The target was a CDI immunity protein domain-containing protein from Gammaproteobacteria, possibly a single domain of the full protein. Its binding site was largely acidic, spanning helical residues such as K34, D41 and F58, a strand running from E43 to G45, and neighbouring loops. All structures and outcomes described here were predicted computationally, and none was measured in an experiment.

Target sequence: MEHGFVFDINDNDVLWILKYCLNLMSDTSRFAEKIHQLLDDGETGGQVEWGIHRWNEFASIEYEIDEFDGYRAFMGPEEHGEGHSEYIDVYFDIKTLKDLLCQVCDWYITQYPEQKNDILSIRDKYSF

Starting nanobody (VHH) sequence: QVQLVESGGGLVQAGGSLRLSCAASGFTSSNLYEHWYRQAPGKEREWVAAINTVDDETHYADSVKGRFTISRDNAKNTVYLQMNSLKPEDTAVYYCNVRAYYGPFNYERYWGQGTQVTVSS

The two are predicted to dock like this:
Amino acid sequence: MEHGFVFDINDNDVLWILKYCLNLMSDTSRFAEKIHQLLDDGETGGQVEWGIHRWNEFASIEYEIDEFDGYRAFMGPEEHGEGHSEYIDVYFDIKTLKDLLCQVCDWYITQYPEQKNDILSIRDKYSF
Amino acid sequence: QVQLVESGGGLVQAGGSLRLSCAASGFTSSNLYEHWYRQAPGKEREWVAAINTVDDETHYADSVKGRFTISRDNAKNTVYLQMNSLKPEDTAVYYCNVRAYYGPFNYERYWGQGTQVTVSS
């Protein structure tokens, strides 16, 4: 596979930022580890281009954002358009995250059958 | 391979002090923050302090400002957490943490094994 999972995204998809981040997250041979990083450590992503995370107090310093419940997904300036130097983001709960992760996991297993047991173990560990 | 080893934890009376150390190996710390986190029994891991590895700028969680000081010694590749005026609420396993970047679109987080701090009233 040349690239990660691709969600079927409509023009008015309110979760398109999260879906984009999940597509990036799945574009690696280390997807099970990235799921663990996100659900246990509370974050995953790349430098300043994208991320998915829970709140912690350092986030106010790192991203200059207010405290929030649930999760946040974001894209940096390089990803979302010329003339803008701001992050764009979306907020969601763990149920929404797990529902979408389930879809990516189902796809990932078909693409990387050798990692099936690792993916199933992660799904059991985090109940999704 | 990044490895982090914490030390310096122990039992101390409220109002006392401890100094934690985190010895790091296996990476270059350019453009990274080095962090301390802690986890009390039955609670989520929470961020405590950070130091910028380029300019040594420090940041603290509100619950520890004025009591804790993070510092580093580049020659020893070691990060310290000086904890003064300790409270029972500071009781937790303390972890050091770094992000290691693998290109512009991916990073991994590395954690030490942790060191127990117990503050008795």
């Amino acid at each position: 596979m040349e690239h990660g999972f691709v969600f079927d995204i409509n023009d008015n998809d309110v979760l398109w930022i999260l879906k984009y981040c999940l597509n990036l997250m799945s574009d690696t041979s280390r997807f099970a580890e990235k799921i663990h990083q996100l659900l246990d450590d509370g974050e995953t992503g790349g430098q300043v281009e994208w991320g998915i995370h829970r709140w912690n107090e350092f986030a106010s310093i790192e991203y200059e954002i207010d405290e929030f419940d649930g999760y946040r997904a974001f894209m940096g300036p390089e990803e979302h358009g010329e003339g803008h130097s701001e992050y764009i983001d979306v907020y969601f709960d763990i149920k929404t995250l797990k529902d979408l992760l389930c879809q990516v996991c189902d796809w990932y297993i078909t693409q990387y059958p050798e990692q099936k047991n690792d993916i199933l173990s992660i799904r059991d560990k985090y109940s999704f | 391979q990044v490895q982090l080893v914490e030390s310096g934890g122990g039992l101390v009376q409220a109002g006392g002090s401890l100094r934690l150390s985190c010895a790091a190996s296996g990476f270059t710390s350019s453009n990274l923050y080095e962090h301390w986190y802690r986890q009390a029994p039955g609670k989520e891991r929470e961020w405590v302090a950070a130091i910028n590895t380029v300019d040594d700028e420090t940041h603290y969680a509100d619950s520890v400002k004025g009591r804790f000081t993070i510092s580093r010694d580049n020659a020893k590749n070691t990060v310290y957490l000086q904890m003064n005026s300790l409270k029972p609420e500071d009781t937790a396993v303390y972890y050091c943490n770094v992000r290691a970047y693998y290109g512009p679109f991916n990073y991994e987080r590395y954690w030490g094994q942790g060191t127990q701090v117990t503050v008795s009233s």

Residues are numbered sequentially along each chain, without an antibody numbering scheme. In the starting model, the binder's CDR3 lay along the target strand and loops, while its Y33, H35, W47 and A50 surrounded target F58. Each variant was built from, and compared with, the best design so far, termed the template.

## Variant 1: R99K, N106D and R109N

R99K, N106D and R109N altered CDR3. Originally, R99 formed salt bridges with target E43 and E62, N106 hydrogen-bonded to target K34, and R109 engaged target D41 and E43. The combination was predicted to be advantageous and became the template. K99 kept the bridge to E43, N109 hydrogen-bonded to D41, and D106 paired with target R30 and K34. A carboxylate plausibly suited this basic patch, although the mutations were introduced together.

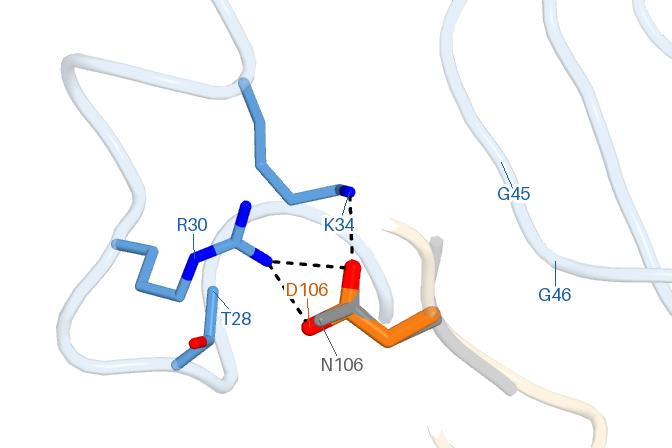
N106D near target R30 and K34, with the old side chain in gray, the new one in orange and target residues in blue. In every panel, a dashed line is a polar contact in that particular model; only those that persist from model to model count as bonds in the text.

## Variant 2: S29F and L32I

S29F and L32I replaced CDR1 residues that made no persistent contact with the target. They were predicted to be tolerated, without gain, and the template was retained. Neither new side chain engaged the target, which probably explains the indifference.

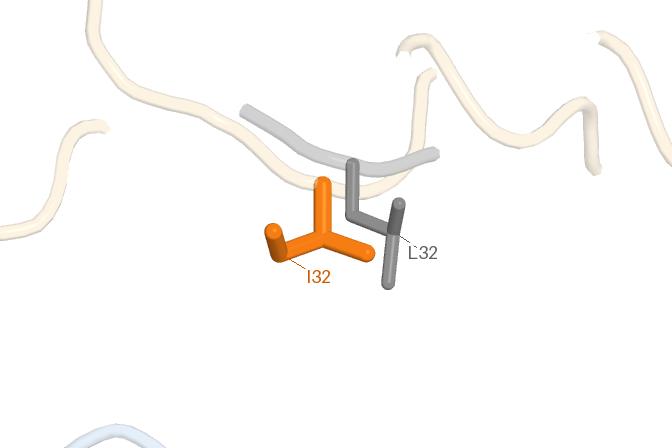
L32I, with no target residue near enough to be drawn.

## Variant 3: P104D and D106L

P104D removed a proline that rested against target E49 and shared a backbone hydrogen bond with Q47, while D106L removed the bridges to target R30 and K34. The variant performed about as well as the template in silico and was not adopted. D104 now paired with target R30 and hydrogen-bonded to T28, and L106 lay against target T28, K34 and W50. The relocated charge and new packing may have offset what was lost.

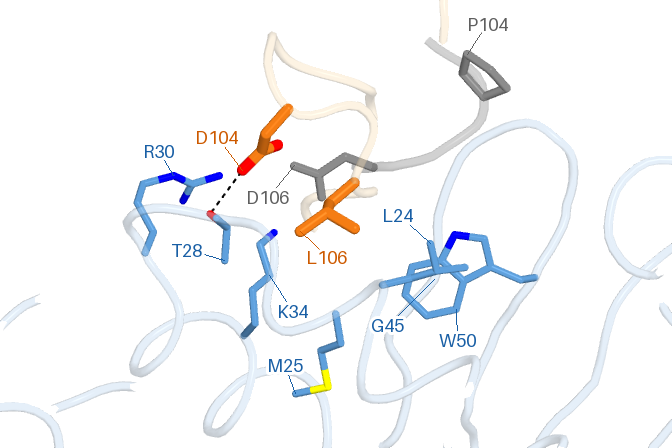
D106L and P104D with target residues including T28, R30, K34 and W50.

## Variant 4: K99R

K99R restored the original arginine where lysine bridged to target E43. The reversion was predicted to weaken binding and was rejected. R99 reached both target E43 and E62, but the binder's P104 lost contact with target E49. Additional salt bridges thus did not guarantee a gain, and the bulkier guanidinium group may have disturbed the seating of the loop.

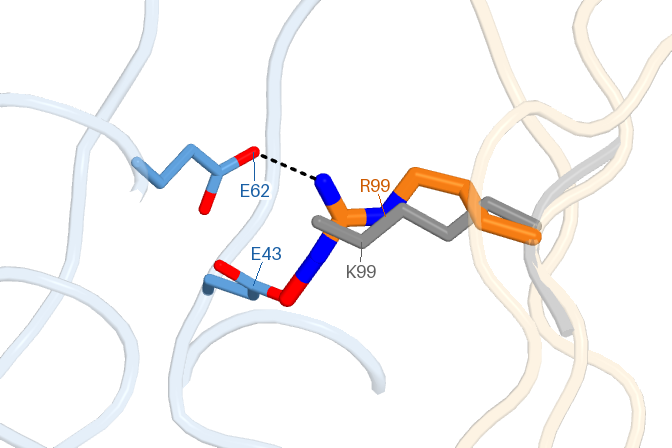
K99R beside target E43 and E62.

## Variant 5: K99S and F105Y

K99S removed the charge facing target E43, and F105Y added a hydroxyl to a residue that lay against target E49 and hydrogen-bonded through its backbone to W50. The result was a predicted loss, leaving the template unchanged. Y105 gained a hydrogen bond to target E79, but S99 only grazed E43. The missing salt bridge was a plausible cause, though it was not tested alone.

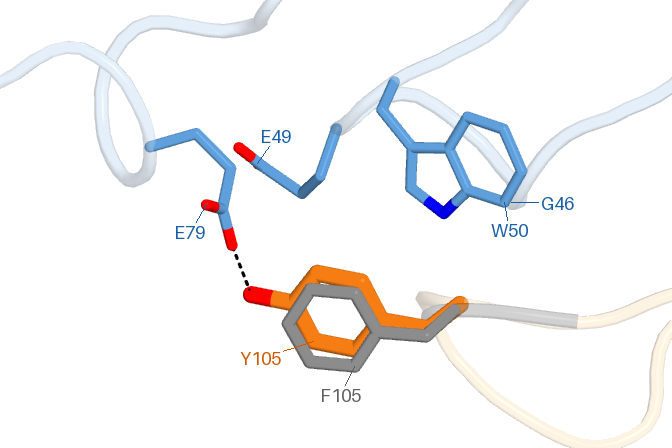
F105Y among target G46, E49, W50 and E79.

## Variant 6: Y107F and N109Y

Y107F and N109Y were combined. Y107 had covered target Q37 and T44 to G46, hydrogen-bonding to the backbone of E43 and T44, while N109 bonded to target D41. The pair was expected to hurt and was discarded. F107 lost the bonds to the strand backbone, Y109 bonded to target E43 instead of D41, and the binder's F105 lost its contacts with target E49 and W50. The tyrosine hydroxyl at 107 may have helped anchor the loop.

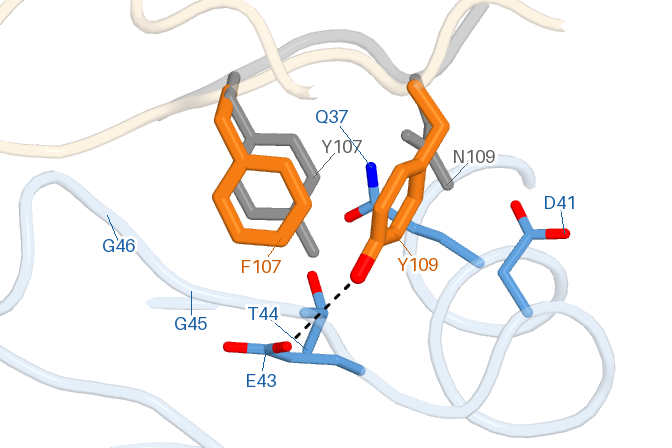
Y107F and N109Y beside target Q37, D41 and E43 to G46.

## Variant 7: Y33M and Y107L

Y33M and Y107L substituted aliphatic side chains for the tyrosines lying against target F58 and the target strand, respectively. The variant underperformed in silico and was set aside. M33 still touched F58, whereas L107 retained only backbone-mediated hydrogen bonds, to target K34 and G45. The lost packing at 107 seemed the likelier cause, since small glycines leave a surface that a flat ring can cover well.

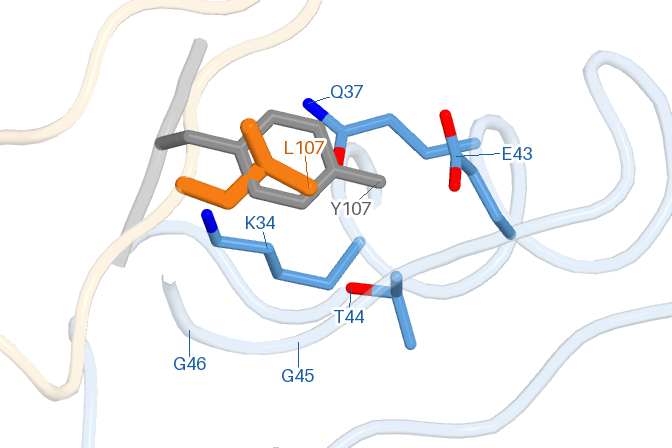
Y107L with target K34, Q37 and E43 to G46.

## Variant 8: Y33L and Y102L

Y33L changed the same contact with target F58, and Y102L replaced a CDR3 residue with no lasting target contact. Together they gave a predicted gain and were carried forward. L33 remained against F58, and L102 brushed target R30. Elsewhere, the binder's W47, H59 and F105 gained contacts with target I61, F58 and W50, respectively. Closer overall packing may have been responsible, but neither mutation could be credited individually.

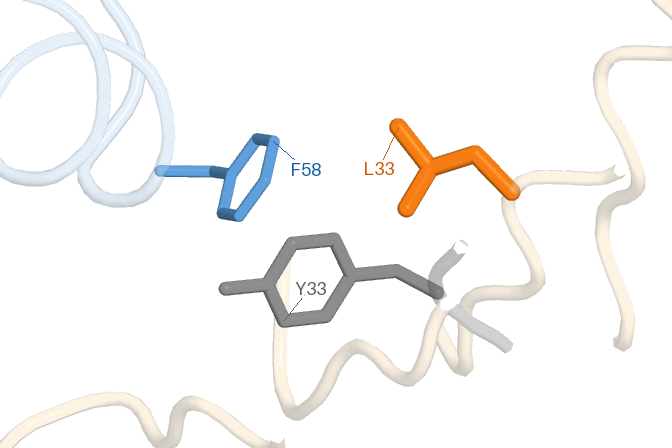
Y33L next to target F58.

## Variant 9: P104I, Y107F and E108D

P104I, Y107F and E108D affected the proline at target Q47 and E49, the tyrosine on the strand, and a glutamate only marginally touching target R30, E33 and Q37. They were predicted to be severely damaging and were rejected. I104 preserved the proline's contacts, but F107 came away from target T44 to G46. D108 bridged to R30 while lying close to the like-charged E33. Lost strand coverage and repulsion could both have contributed.

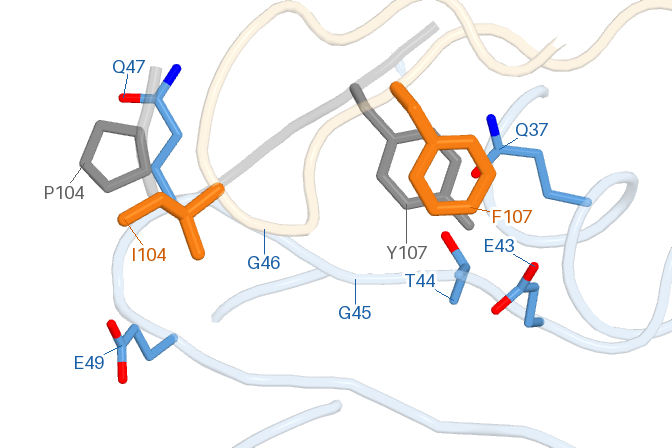
Y107F and P104I along target E43 to Q47, with Q37 and E49.

## Variant 10: N31R, K99E and F105N

N31R changed a CDR1 residue that skimmed target Q47, K99E reversed the charge facing target E43, and F105N removed a ring lying against target E49, W50 and E79. A large predicted loss followed, and the template stood. The complex could not be modelled reliably, so no new contacts were assigned. Repulsion from E43 and loss of aromatic packing were reasonable suspects.

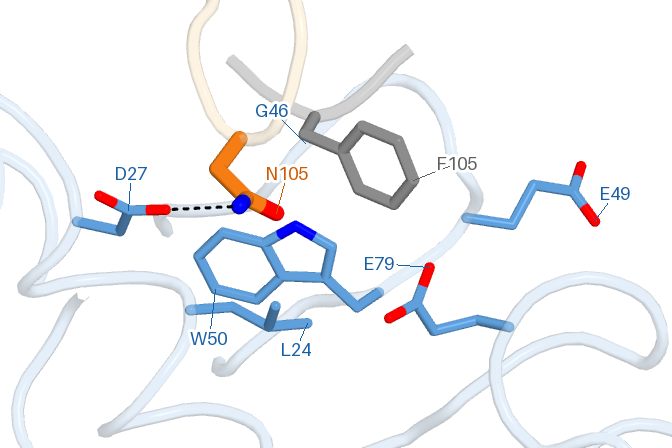
F105N with target residues including E49, W50 and E79.

## Variant 11: F105I and Y107F

F105I replaced the ring at target E49, W50 and E79, and Y107F again removed the hydroxyl beside the target strand. This pairing was predicted to weaken binding and was not kept. I105 held E49 and W50 but no longer reached E79. F107 still covered the strand but lacked the hydrogen bond to the backbone of target E43, suggesting that packing alone might not replace tyrosine.

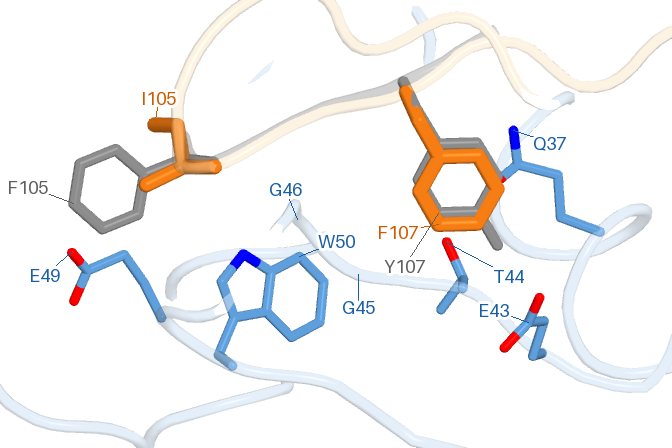
Y107F and F105I near target E43 to G46, E49 and W50.

## Variant 12: P104S and Y107K

P104S and Y107K placed flexible polar residues where proline met target Q47 and E49 and tyrosine covered the strand. The variant underperformed greatly in silico and was dropped. S104 kept the backbone bond to Q47 but lost E49. K107 formed a salt bridge with target E43 while giving up Q37 and G46. Complementary charge apparently could not compensate for the missing rings.

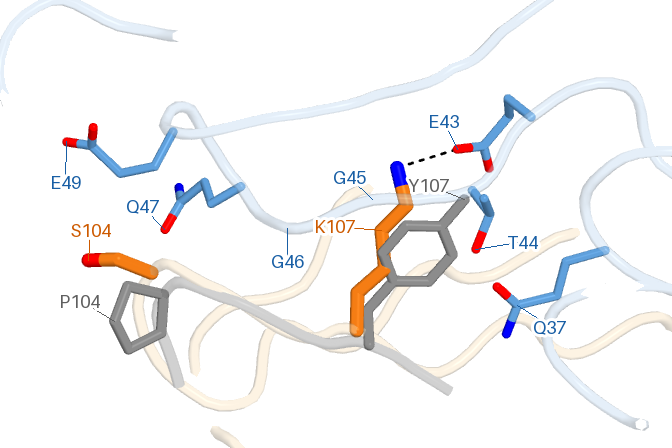
Y107K and P104S with target Q37, E43 to Q47 and E49.

## Variant 13: Y101F, P104G and E108D

Y101F altered a residue resting on target G46 and Q47, P104G removed the proline at Q47 and E49, and E108D shortened the peripheral glutamate. These mutations were expected to hurt substantially and were not adopted. F101 retained only Q47, G104 made mere glancing contacts, and D108 again lay near target R30 and E33. The binder's F105 also lost packing against target E49 and W50, so glycine may have loosened the loop tip.

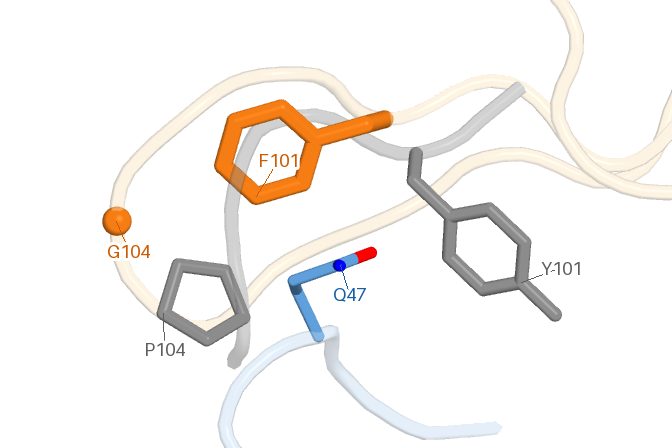
P104G and Y101F near target Q47, with the old binder superimposed on the new pose.

## Variant 14: L33W

L33W enlarged the side chain lying against target F58. It was predicted to strengthen binding and became the template. W33 kept the same partner, the binder's L102 settled against target R30, and framework R45 regained a salt bridge with target D41, although some contacts elsewhere were lost. The broad indole probably offered F58 more surface than leucine had.

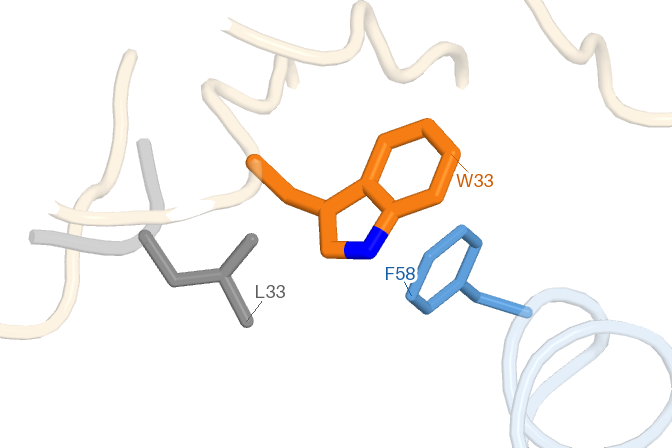
L33W next to target F58.

## Variant 15: P104R, Y107F and N109H

P104R, Y107F and N109H changed the residues contacting target Q47 and E49, the strand, and D41, respectively. The outcome was a large predicted loss, and the template was kept. R104 bridged to target E49 and E78, and H109 hydrogen-bonded to target E43. However, F107 lost the bond to the E43 backbone, and the binder's L102 and D106 lost packing against target R30 and K34. The new salt bridges may have come at the expense of the loop's fit.

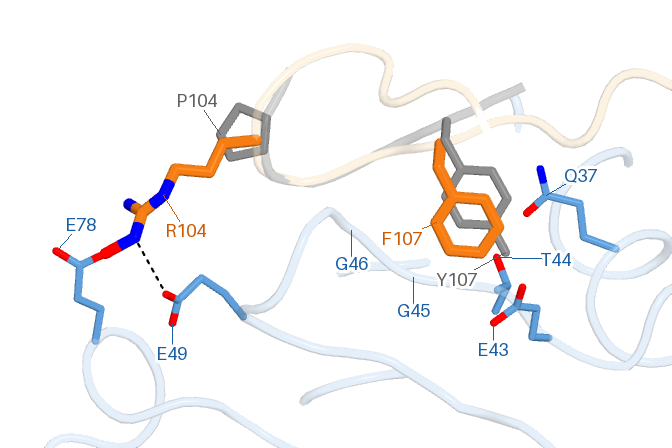
Y107F and P104R with target E43 to G46, E49 and E78.

## Variant 16: L102K

L102K introduced a positive charge where leucine rested against target R30. It was predicted to be damaging and was rejected. K102 scarcely contacted R30, and the binder's D106 lost its packing against target K34. Lysine was probably disfavored beside an arginine, whose aliphatic stem leucine could contact without repulsion.

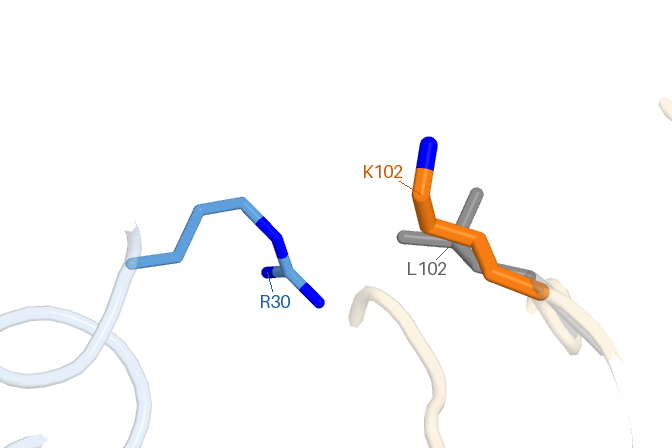
L102K beside target R30.

## Variant 17: L102H, P104K and Y107H

L102H, P104K and Y107H replaced the leucine at target R30, the proline at Q47 and E49, and the tyrosine on the strand. The variant underperformed in silico and was not retained. H102 lost contact with R30, K104 preserved the proline's contacts, and H107 hydrogen-bonded to target E43, G45 and G46 but no longer packed against Q37 or G46. Added polar contacts may not have repaid the reduced packing.

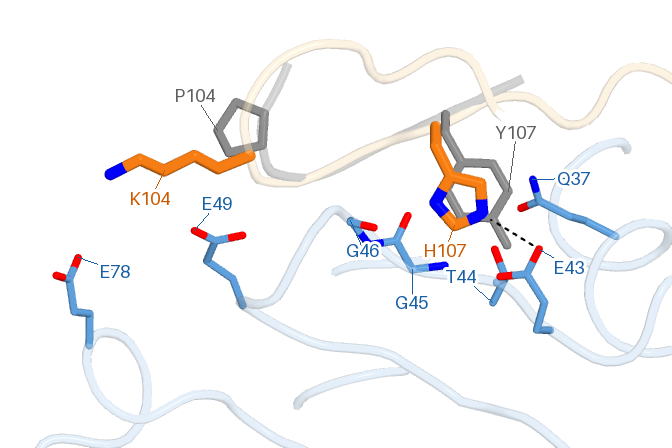
Y107H and P104K with target Q37, E43 to G46, E49 and E78.

## The final design and the target's preferences

The best design was variant 14, carrying Y33W, R99K, Y102L, N106D and R109N relative to the start. It far outperformed the starting nanobody in silico, and its interface was predicted with confidence.

Final sequence: QVQLVESGGGLVQAGGSLRLSCAASGFTSSNLWEHWYRQAPGKEREWVAAINTVDDETHYADSVKGRFTISRDNAKNTVYLQMNSLKPEDTAVYYCNVKAYLGPFDYENYWGQGTQVTVSS

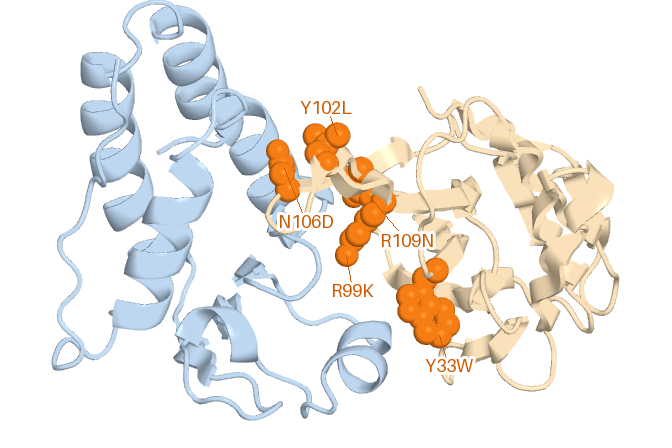
The final complex, with the target in pale blue, the binder in pale orange and side chains differing from the start as orange spheres.

The predictions favored a binder that enclosed target F58 and laid CDR3 closely along the target strand. Around F58, binder H35, W47 and A50 were joined by position 33, where tryptophan surpassed leucine. In CDR3, lysine was preferred to arginine at 99, facing target E43, and leucine to lysine at 102, facing target R30. These preferences rested on single mutations.

Evidence from combined mutations favored keeping Y107, with its ring over target T44 to G46 and its hydrogen bond to the E43 backbone, because every variant replacing it was a predicted loss. It also supported Y101, P104 and F105 against target G46 to W50, and a carboxylate near target R30, supplied by D106 or, with L106, by D104. Binder N109, R45 and W111 held target D41, while positions 29 and 32 tolerated the changes tried.

The predictions argued against a positive charge at 102 and, less directly, against removing or reversing the charge at 99, placing glycine at 104, or bringing aspartate at 108 near target E33. Despite the acidity of the site, they did not favor trading the close fit of CDR3 for additional salt bridges.